# Fitting a nanobody to an ArsR family regulator

The surface this nanobody covers is mostly helical, with exposed leucine, isoleucine, valine and alanine side chains lying beside lysines and arginines. It belongs to an ArsR family DNA-binding transcriptional regulator from Sphingomonadaceae.

Target sequence: MEPTLQIDTLAALANETRLSVYRALKAAGPNGLAAGALASELSIAPNSLSNHLGILTRAGVVARRRHGRSIIYSANPDRVRALAKLLVDS

Starting nanobody: QWQLVESGGGLVQAGGSLRLSCTASGFSTDPLLIGWYRQTAGNEREWVAFILLGFEILYADSVKGRFTISRDNAKNTVYLQMNSLKPEDTAVYYCATRRFTRRFRLSWGQGTPVTVSS

Modelled complex:
């Protein structure tokens, strides 16, 4: 992975709202949170949160999975650490 | 523009402790990465500990459990607390940072030498 791509991937976290979303998901651990719980916890409009989760998911720093009828989001701290290691090694 | 000033290096006996400091000056924009590299004689620099995005912490396996990185936002200072030091930790320690810019290179301090005697 080229350094520009690594920086662009981590840049998904260079937004105050998206960083708050990531922190909440990391604190929730592997169990994650549903979008509704995130919206309520962070006082974020659902449409705005959906856009931010999409950006974070496409960058791979957040994952989504289905659990019953719910979509659950969780942080990917191992991916964030792996990308950081590639940047520090370059 | 960032300037990085390291301090706290010196001579210490094996099993001892040392605290390195890195003061960053410039306008307050949180870096993508800030932390520490070290370089032993005849080897390439290796990363030691970093703070990513102001809160995510990474340690090299060789220092986990012995070294602790922390940040004092009020002083724009990053610390490396080095405990249970071993002769293998002897190196020049460099503070390094990377910003959210199109620049692909780390910015480095001048380095602070650490010698751990047996």
């Amino acid at each position: 992975m080229e350094p520009t791509l690594q920086i662009d991937t981590l840049a998904a976290l260079a937004n105050e709202t998206r960083l708050s979303v990531y922190r909440a998901l990391k604190a929730a651990g592997p169990n994650g949170l549903a979008a509704g719980a995130l919206a309520s916890e962070l006082s974020i409009a659902p449409n705005s949160l959906s856009n931010h989760l999409g950006i974070l998911t496409r960058a791979g720093v957040v994952a989504r999975r289905r659990h019953g009828r719910s979509i659950i989001y969780s942080a990917n701290p191992d991916r964030v650490r792996a990308l950081a290691k590639l940047l520090v090694d370059s | 523009q960032w300037q990085l000033v390291e301090s706290g290096g010196g001579l210490v006996q094996a099993g001892g402790s040392l605290r390195l400091s890195c003061t960053a000056s410039g306008f307050s924009t949180d870096p993508l990465l800030i932390g520490w590299y070290r370089q032993t004689a005849g080897n390439e620099r290796e990363w030691v500990a970093f703070i990513l995005l102001g809160f995510e912490i990474l340690y090299a396996d060789s220092v986990k459990g012995r070294f602790t990185i922390s940040r004092d936002n009020a002083k724009n200072t990053v610390y490396l607390q080095m405990n249970s030091l071993k002769p293998e930790d002897t190196a020049v320690y460099y503070c390094a940072t990377r910003r959210f810019t199109r620049r692909f290179r780390l910015s480095w301090g001048q380095g602070t030498p650490v010698t751990v005697s047996s």

All structures here are computed, and every verdict on binding is a prediction drawn from them, with nothing measured. Numbering runs sequentially along each chain and follows no antibody scheme. Target residues are marked as such; all others are the binder's. Each round alters the current lead, which is initially the starting nanobody.

## Round 1: F55->L

F55, in the binding loop CDR2, rests against target L19, Y22 and R23. Would you keep F55->L or drop it?

Result: Either way; predicted binding hardly shifts, and the current lead stays. Leucine reaches the same three residues, suggesting that the aromatic ring is dispensable.

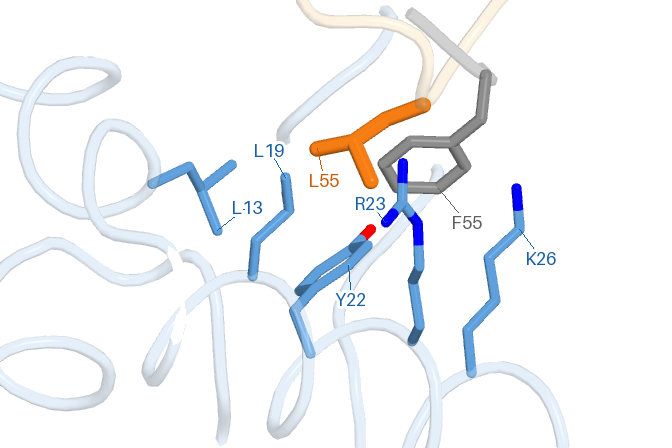
F55->L near target L19, Y22 and R23, with the old side chain gray, the new one orange and target residues blue. Throughout, dashed lines are the polar contacts of just the one model drawn; a bond that most other predictions lack is treated as absent in the text.

## Round 2: R102->L + F104->L

In CDR3, R102 has no lasting contact, while F104 lies on target P3, T4 and I7. Tighter or looser binding with leucine at both?

Result: Neither, really, in the prediction, so the pair is set aside. L102 finds no partner and L104 shifts to target L10, perhaps trading one modest contact for another.

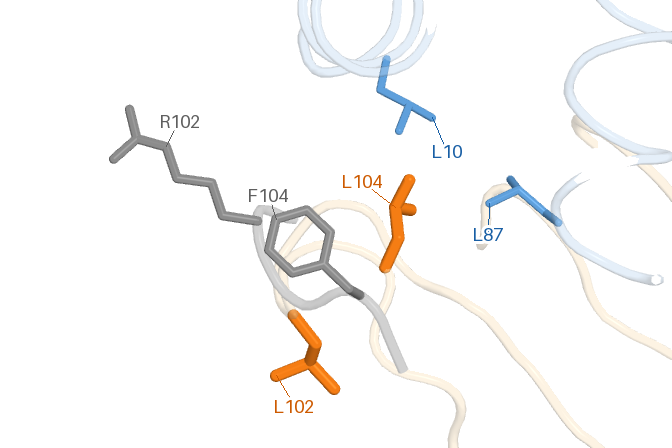
R102->L + F104->L near target L10 and L87, with the old binder overlaid on the new pose.

## Round 3: E56->A

E56 in CDR2 forms salt bridges with target K26 and R81. Briefly: what does E56->A do to binding?

Result: It impairs predicted binding and is dropped. No reliable bound arrangement emerges, probably because alanine cannot pair with the two positive side chains.

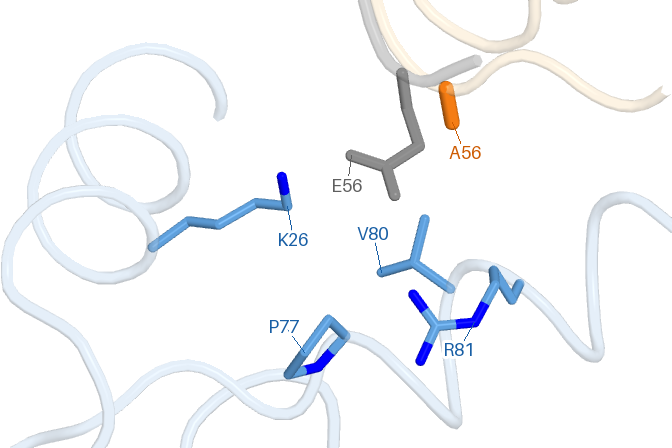
E56->A near target K26, V80 and R81.

## Round 4: L106->I

L106 in CDR3 only grazes target V88. Does L106->I disrupt association with the target?

Result: No, modelled association is essentially unaffected, and the current lead stands. Isoleucine makes no persistent contact, so this position seems peripheral.

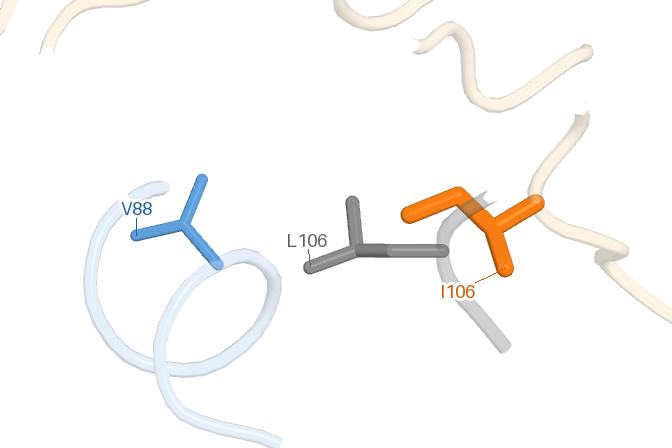
L106->I near target V88.

## Round 5: F100->L + F104->H

In CDR3, F100 covers target A11 and A14, and F104 meets target P3, T4 and I7. Judge this variant: does binding drop?

Result: No, it is predicted to hold steady, and neither change is adopted. L100 retains target A14 while H104 disengages, which suggests that the contacts of F104 contribute little.

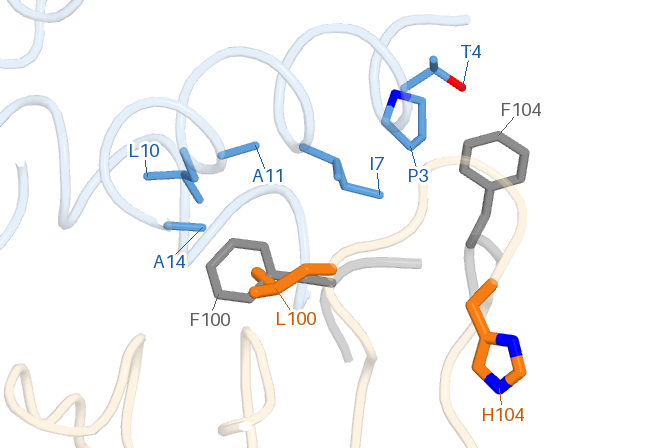
F100->L + F104->H near target P3, I7, A11 and A14.

## Round 6: R103->I

R103 in CDR3 has no regular partner on the target. With R103->I, does the binder become less sticky?

Result: No, it is expected to be about equally sticky, and R103 stays. Isoleucine just brushes target L10, probably burying too little surface to matter.

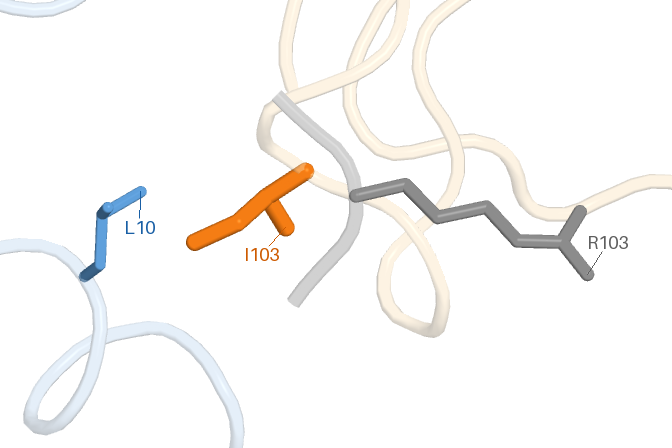
R103->I near target L10, with the old binder overlaid on the new pose.

## Round 7: L53->R

L53 in CDR2 sits against target L13. Would you keep L53->R or drop it?

Result: Either way; computed binding is about level, and L53 remains. Arginine forms a salt bridge with target E16 and leans on target L19, which may offset the lost leucine contact.

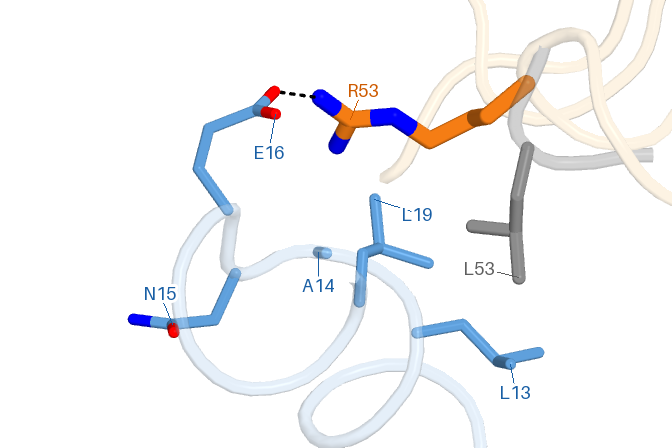
L53->R near target L13, E16 and L19.

## Round 8: L53->N + R98->Y

L53 touches target L13, and R98 in CDR3 touches target I7. Tighter or looser binding after this pair?

Result: Far looser, by prediction, so both are discarded. The binder has no dependable placement. Short, polar asparagine may suit the nonpolar patch poorly, but either change could be responsible.

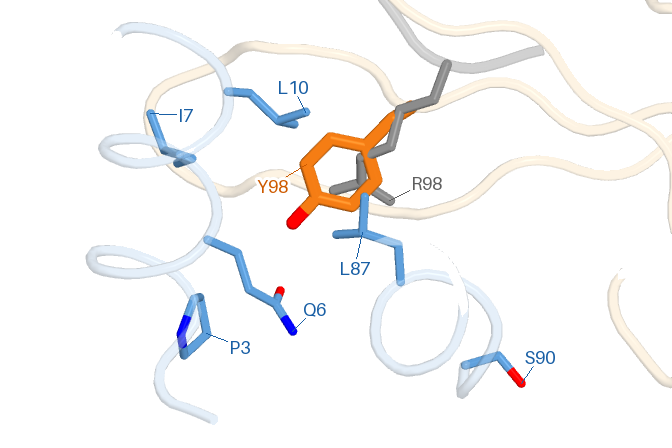
R98->Y near target I7, L10, L87 and S90.

## Round 9: F50->Q + L53->V + L58->F

Along CDR2, F50 meets target V88, L53 meets target L13, and L58 meets target R81 and A84. Briefly: what does this trio do to binding?

Result: It greatly impairs predicted binding and is rejected. No convincing complex forms in the model. Altering three hydrophobic contacts at once plausibly spoils the fit, though this round cannot separate their effects.

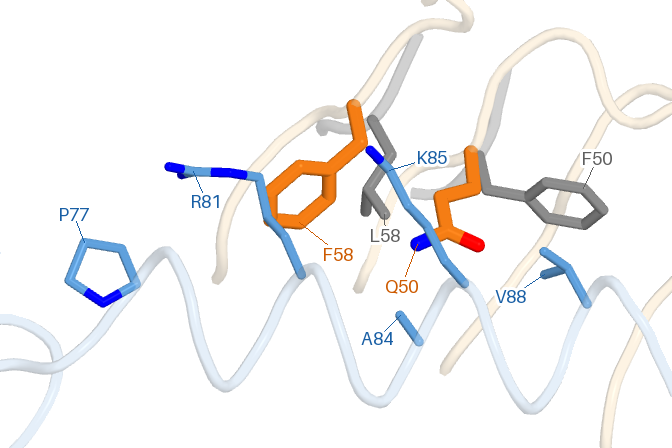
F50->Q + L58->F near target R81, A84 and V88, with the variant overlaid on the earlier pose.

## Round 10: F55->I

F55 contacts target L19, Y22 and R23. Does F55->I disrupt association with the target?

Result: No, predicted association is promoted, and this variant becomes the current lead. I55 keeps those contacts, adds target L13 and makes a backbone hydrogen bond to target K26. Since the equally large leucine brings no gain, isoleucine's branch close to the backbone probably gives the better fit.

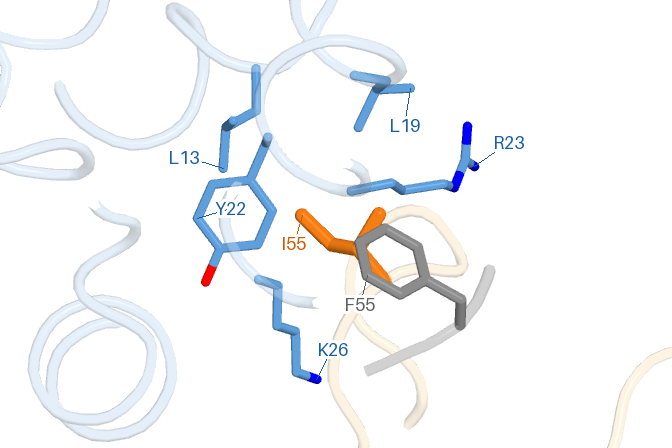
F55->I near target L13, L19, Y22, R23 and K26.

## Round 11: D30->I + F100->L + F104->L

In the current lead, F100 lies on target L10, A11 and A14, while D30 in CDR1 and F104 lack stable contacts. Judge this variant: does binding drop?

Result: No, computed binding climbs, and all three changes carry forward. I30 skims target E16, L100 meets target I7 and A11, and L104 covers target Q6, I7 and L10. R98 also gains hydrogen bonds to target S90.

The leucines may fit this helix well together, and removing a negative charge near target E16 may help. No single change can be credited.

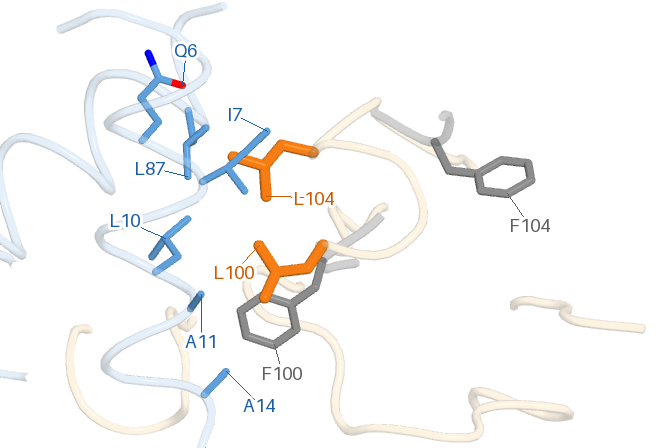
F100->L + F104->L near target Q6, I7, L10 and A11.

## Round 12: L58->F

L58 now rests on target A84 and K85. With L58->F, does the binder become less sticky?

Result: Yes, it is predicted to be much less sticky, so L58 stays. Phenylalanine contacts target R81 and A84, but I55 loses its hydrogen bond to target K26 and its contact with target V80, and E56 stops packing against target R81. The larger ring seems to unsettle the rest of CDR2.

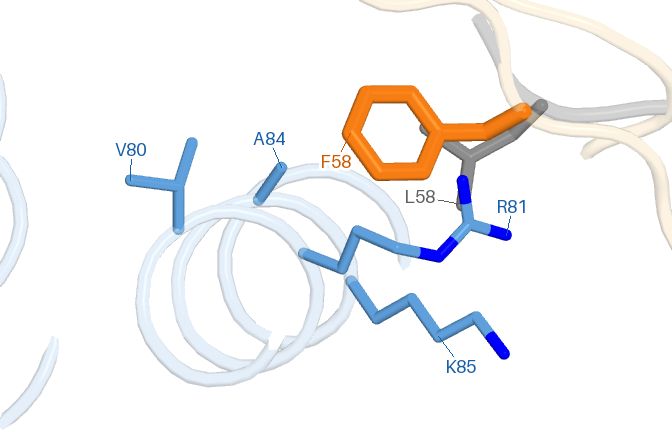
L58->F near target V80, R81, A84 and K85.

## Round 13: E56->R + L58->Q

E56 pairs with target K26 and R81 and touches target V80; L58 lies against target A84 and K85. Would you keep this variant or drop it?

Result: Drop it; modelled binding suffers badly, with no trustworthy pose. Arginine likely repels the two positive target residues, in keeping with the cost of E56->A, although glutamine at 58 may add to the damage.

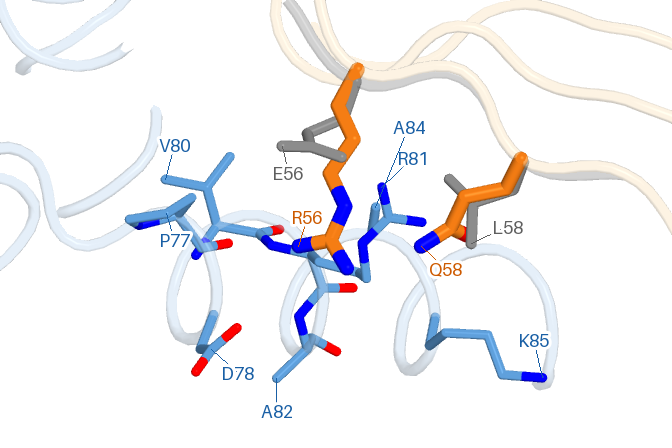
E56->R + L58->Q near target V80, R81, A84 and K85, with the variant overlaid on the earlier pose.

## Round 14: L33->P + F50->N

L33 in CDR1 covers target L87 and V88, and F50 shares the latter contact. Tighter or looser binding after this pair?

Result: Much looser, as computed, and neither is kept. The binder's position becomes uncertain. Losing hydrophobic cover around target V88 is a plausible cause, and proline could also distort the backbone.

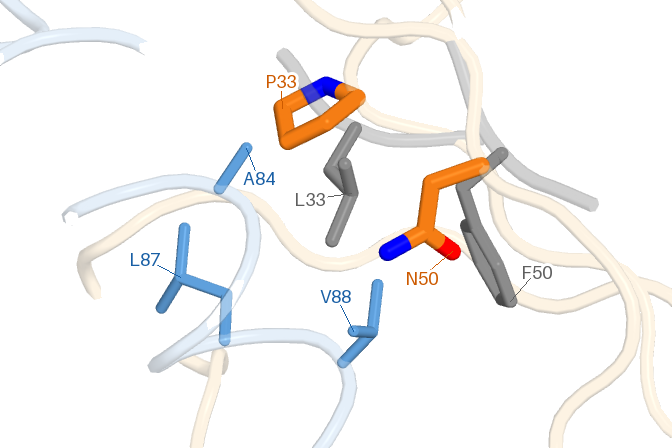
L33->P + F50->N near target A84, L87 and V88, with the variant overlaid on the earlier pose.

## Round 15: P31->I + L32->V

In CDR1, P31 makes no consistent contact and L32 touches target L10. Briefly: what does this pair do to binding?

Result: It improves predicted binding, and both changes join the current lead. I31 has no partner either, and V32 retains target L10, so the local contacts do not explain the gain. Farther away, L58 adds target R81 and V88, possibly reflecting a small shift in how the binder sits.

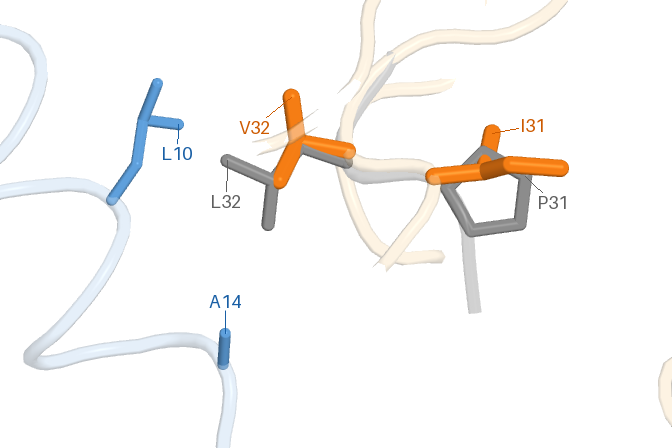
P31->I + L32->V near target L10 and A14.

## Round 16: I55->G

I55 nestles among target L13, L19, Y22, R23 and V80, with a backbone hydrogen bond to target K26. Does I55->G disrupt association?

Result: Yes, modelled association is severely disrupted, so I55 stays. Glycine scarcely reaches target K26, and E56 loses its salt bridge to target R81. L52, L53 and G54 pick up some of the vacated contacts, but apparently cannot replace a hydrophobic side chain here.

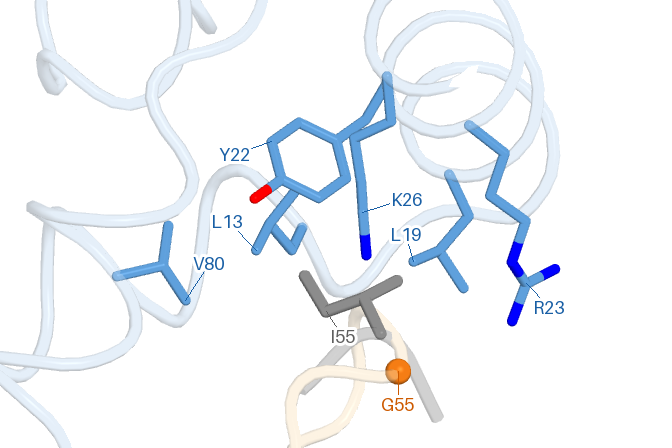
I55->G near target L13, L19, Y22, R23, K26 and V80.

## Round 17: L33->I + L53->V + L104->F

L33 contacts target L87 and V88, L53 contacts target L13 and A14, and L104 contacts target I7 and L10. Judge this variant: does binding drop?

Result: Yes, predicted binding drops steeply, and the trio is discarded. No credible pose remains to inspect. All three replacements are hydrophobic, so shape probably matters at one or more of these sites.

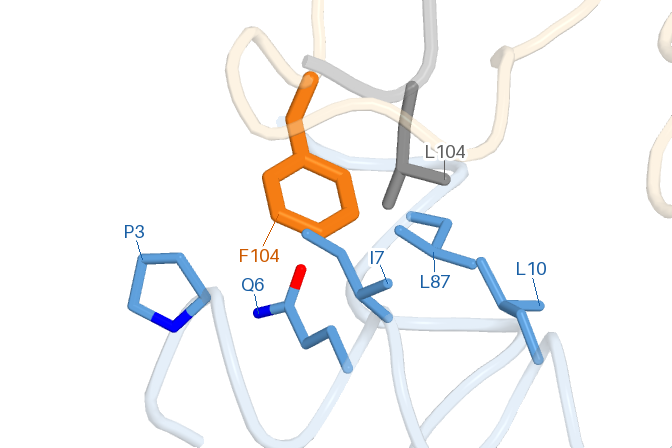
L104->F near target Q6, I7 and L10.

## Round 18: L53->V

L53 spans target L13 and A14. With L53->V alone, does the binder become less sticky?

Result: Yes, it is expected to be less sticky, and leucine is retained. Valine keeps only target L13, and L58 loses target V88. Given that long arginine is tolerated in an earlier design, valine may lack the reach.

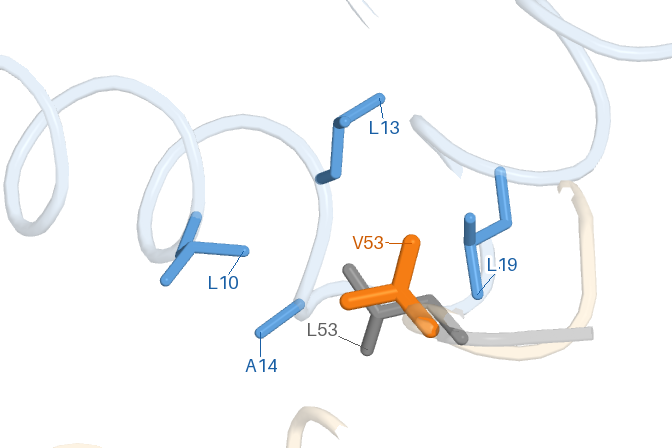
L53->V near target L10, L13, A14 and L19.

## What this target wants from a binder

The best design comes from round 15 and carries D30->I + P31->I + L32->V + F55->I + F100->L + F104->L. It is predicted to bind far better than the start, with a confidently modelled interface.

Final sequence: QWQLVESGGGLVQAGGSLRLSCTASGFSTIIVLIGWYRQTAGNEREWVAFILLGIEILYADSVKGRFTISRDNAKNTVYLQMNSLKPEDTAVYYCATRRLTRRLRLSWGQGTPVTVSS

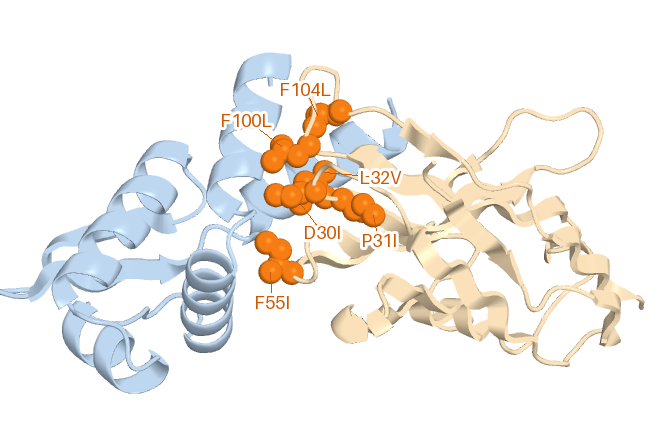
The final complex, with the target pale blue, the binder pale orange and side chains that differ from the start as orange spheres.

The predictions favor a closely fitted hydrophobic CDR2 with one well-placed negative charge. Isoleucine does best of the residues tried at 55, against target L13, L19, Y22, R23 and V80, while glutamate at 56 bridges target K26 and R81. Position 53 seems to need leucine's reach, and leucine at 58 suits the helix around target A84.

Beside them, L33, F50 and framework W47 cover target V88, whose backbone accepts a hydrogen bond from framework Y37. V32, L100 and L104 supply aliphatic contacts around target L10, and R98 hydrogen-bonds to target S90. The gains in CDR1 and CDR3 are supported only as combinations, and the changes tried at 102, 103 and 106 offer no predicted benefit.

The predictions argue against removing the charge at 56, glycine at 55, valine at 53 and phenylalanine at 58. They also disfavor combinations that put polar residues at 50 or a positive charge at 56. Even among hydrophobic side chains, they favor matching length and branching to each site.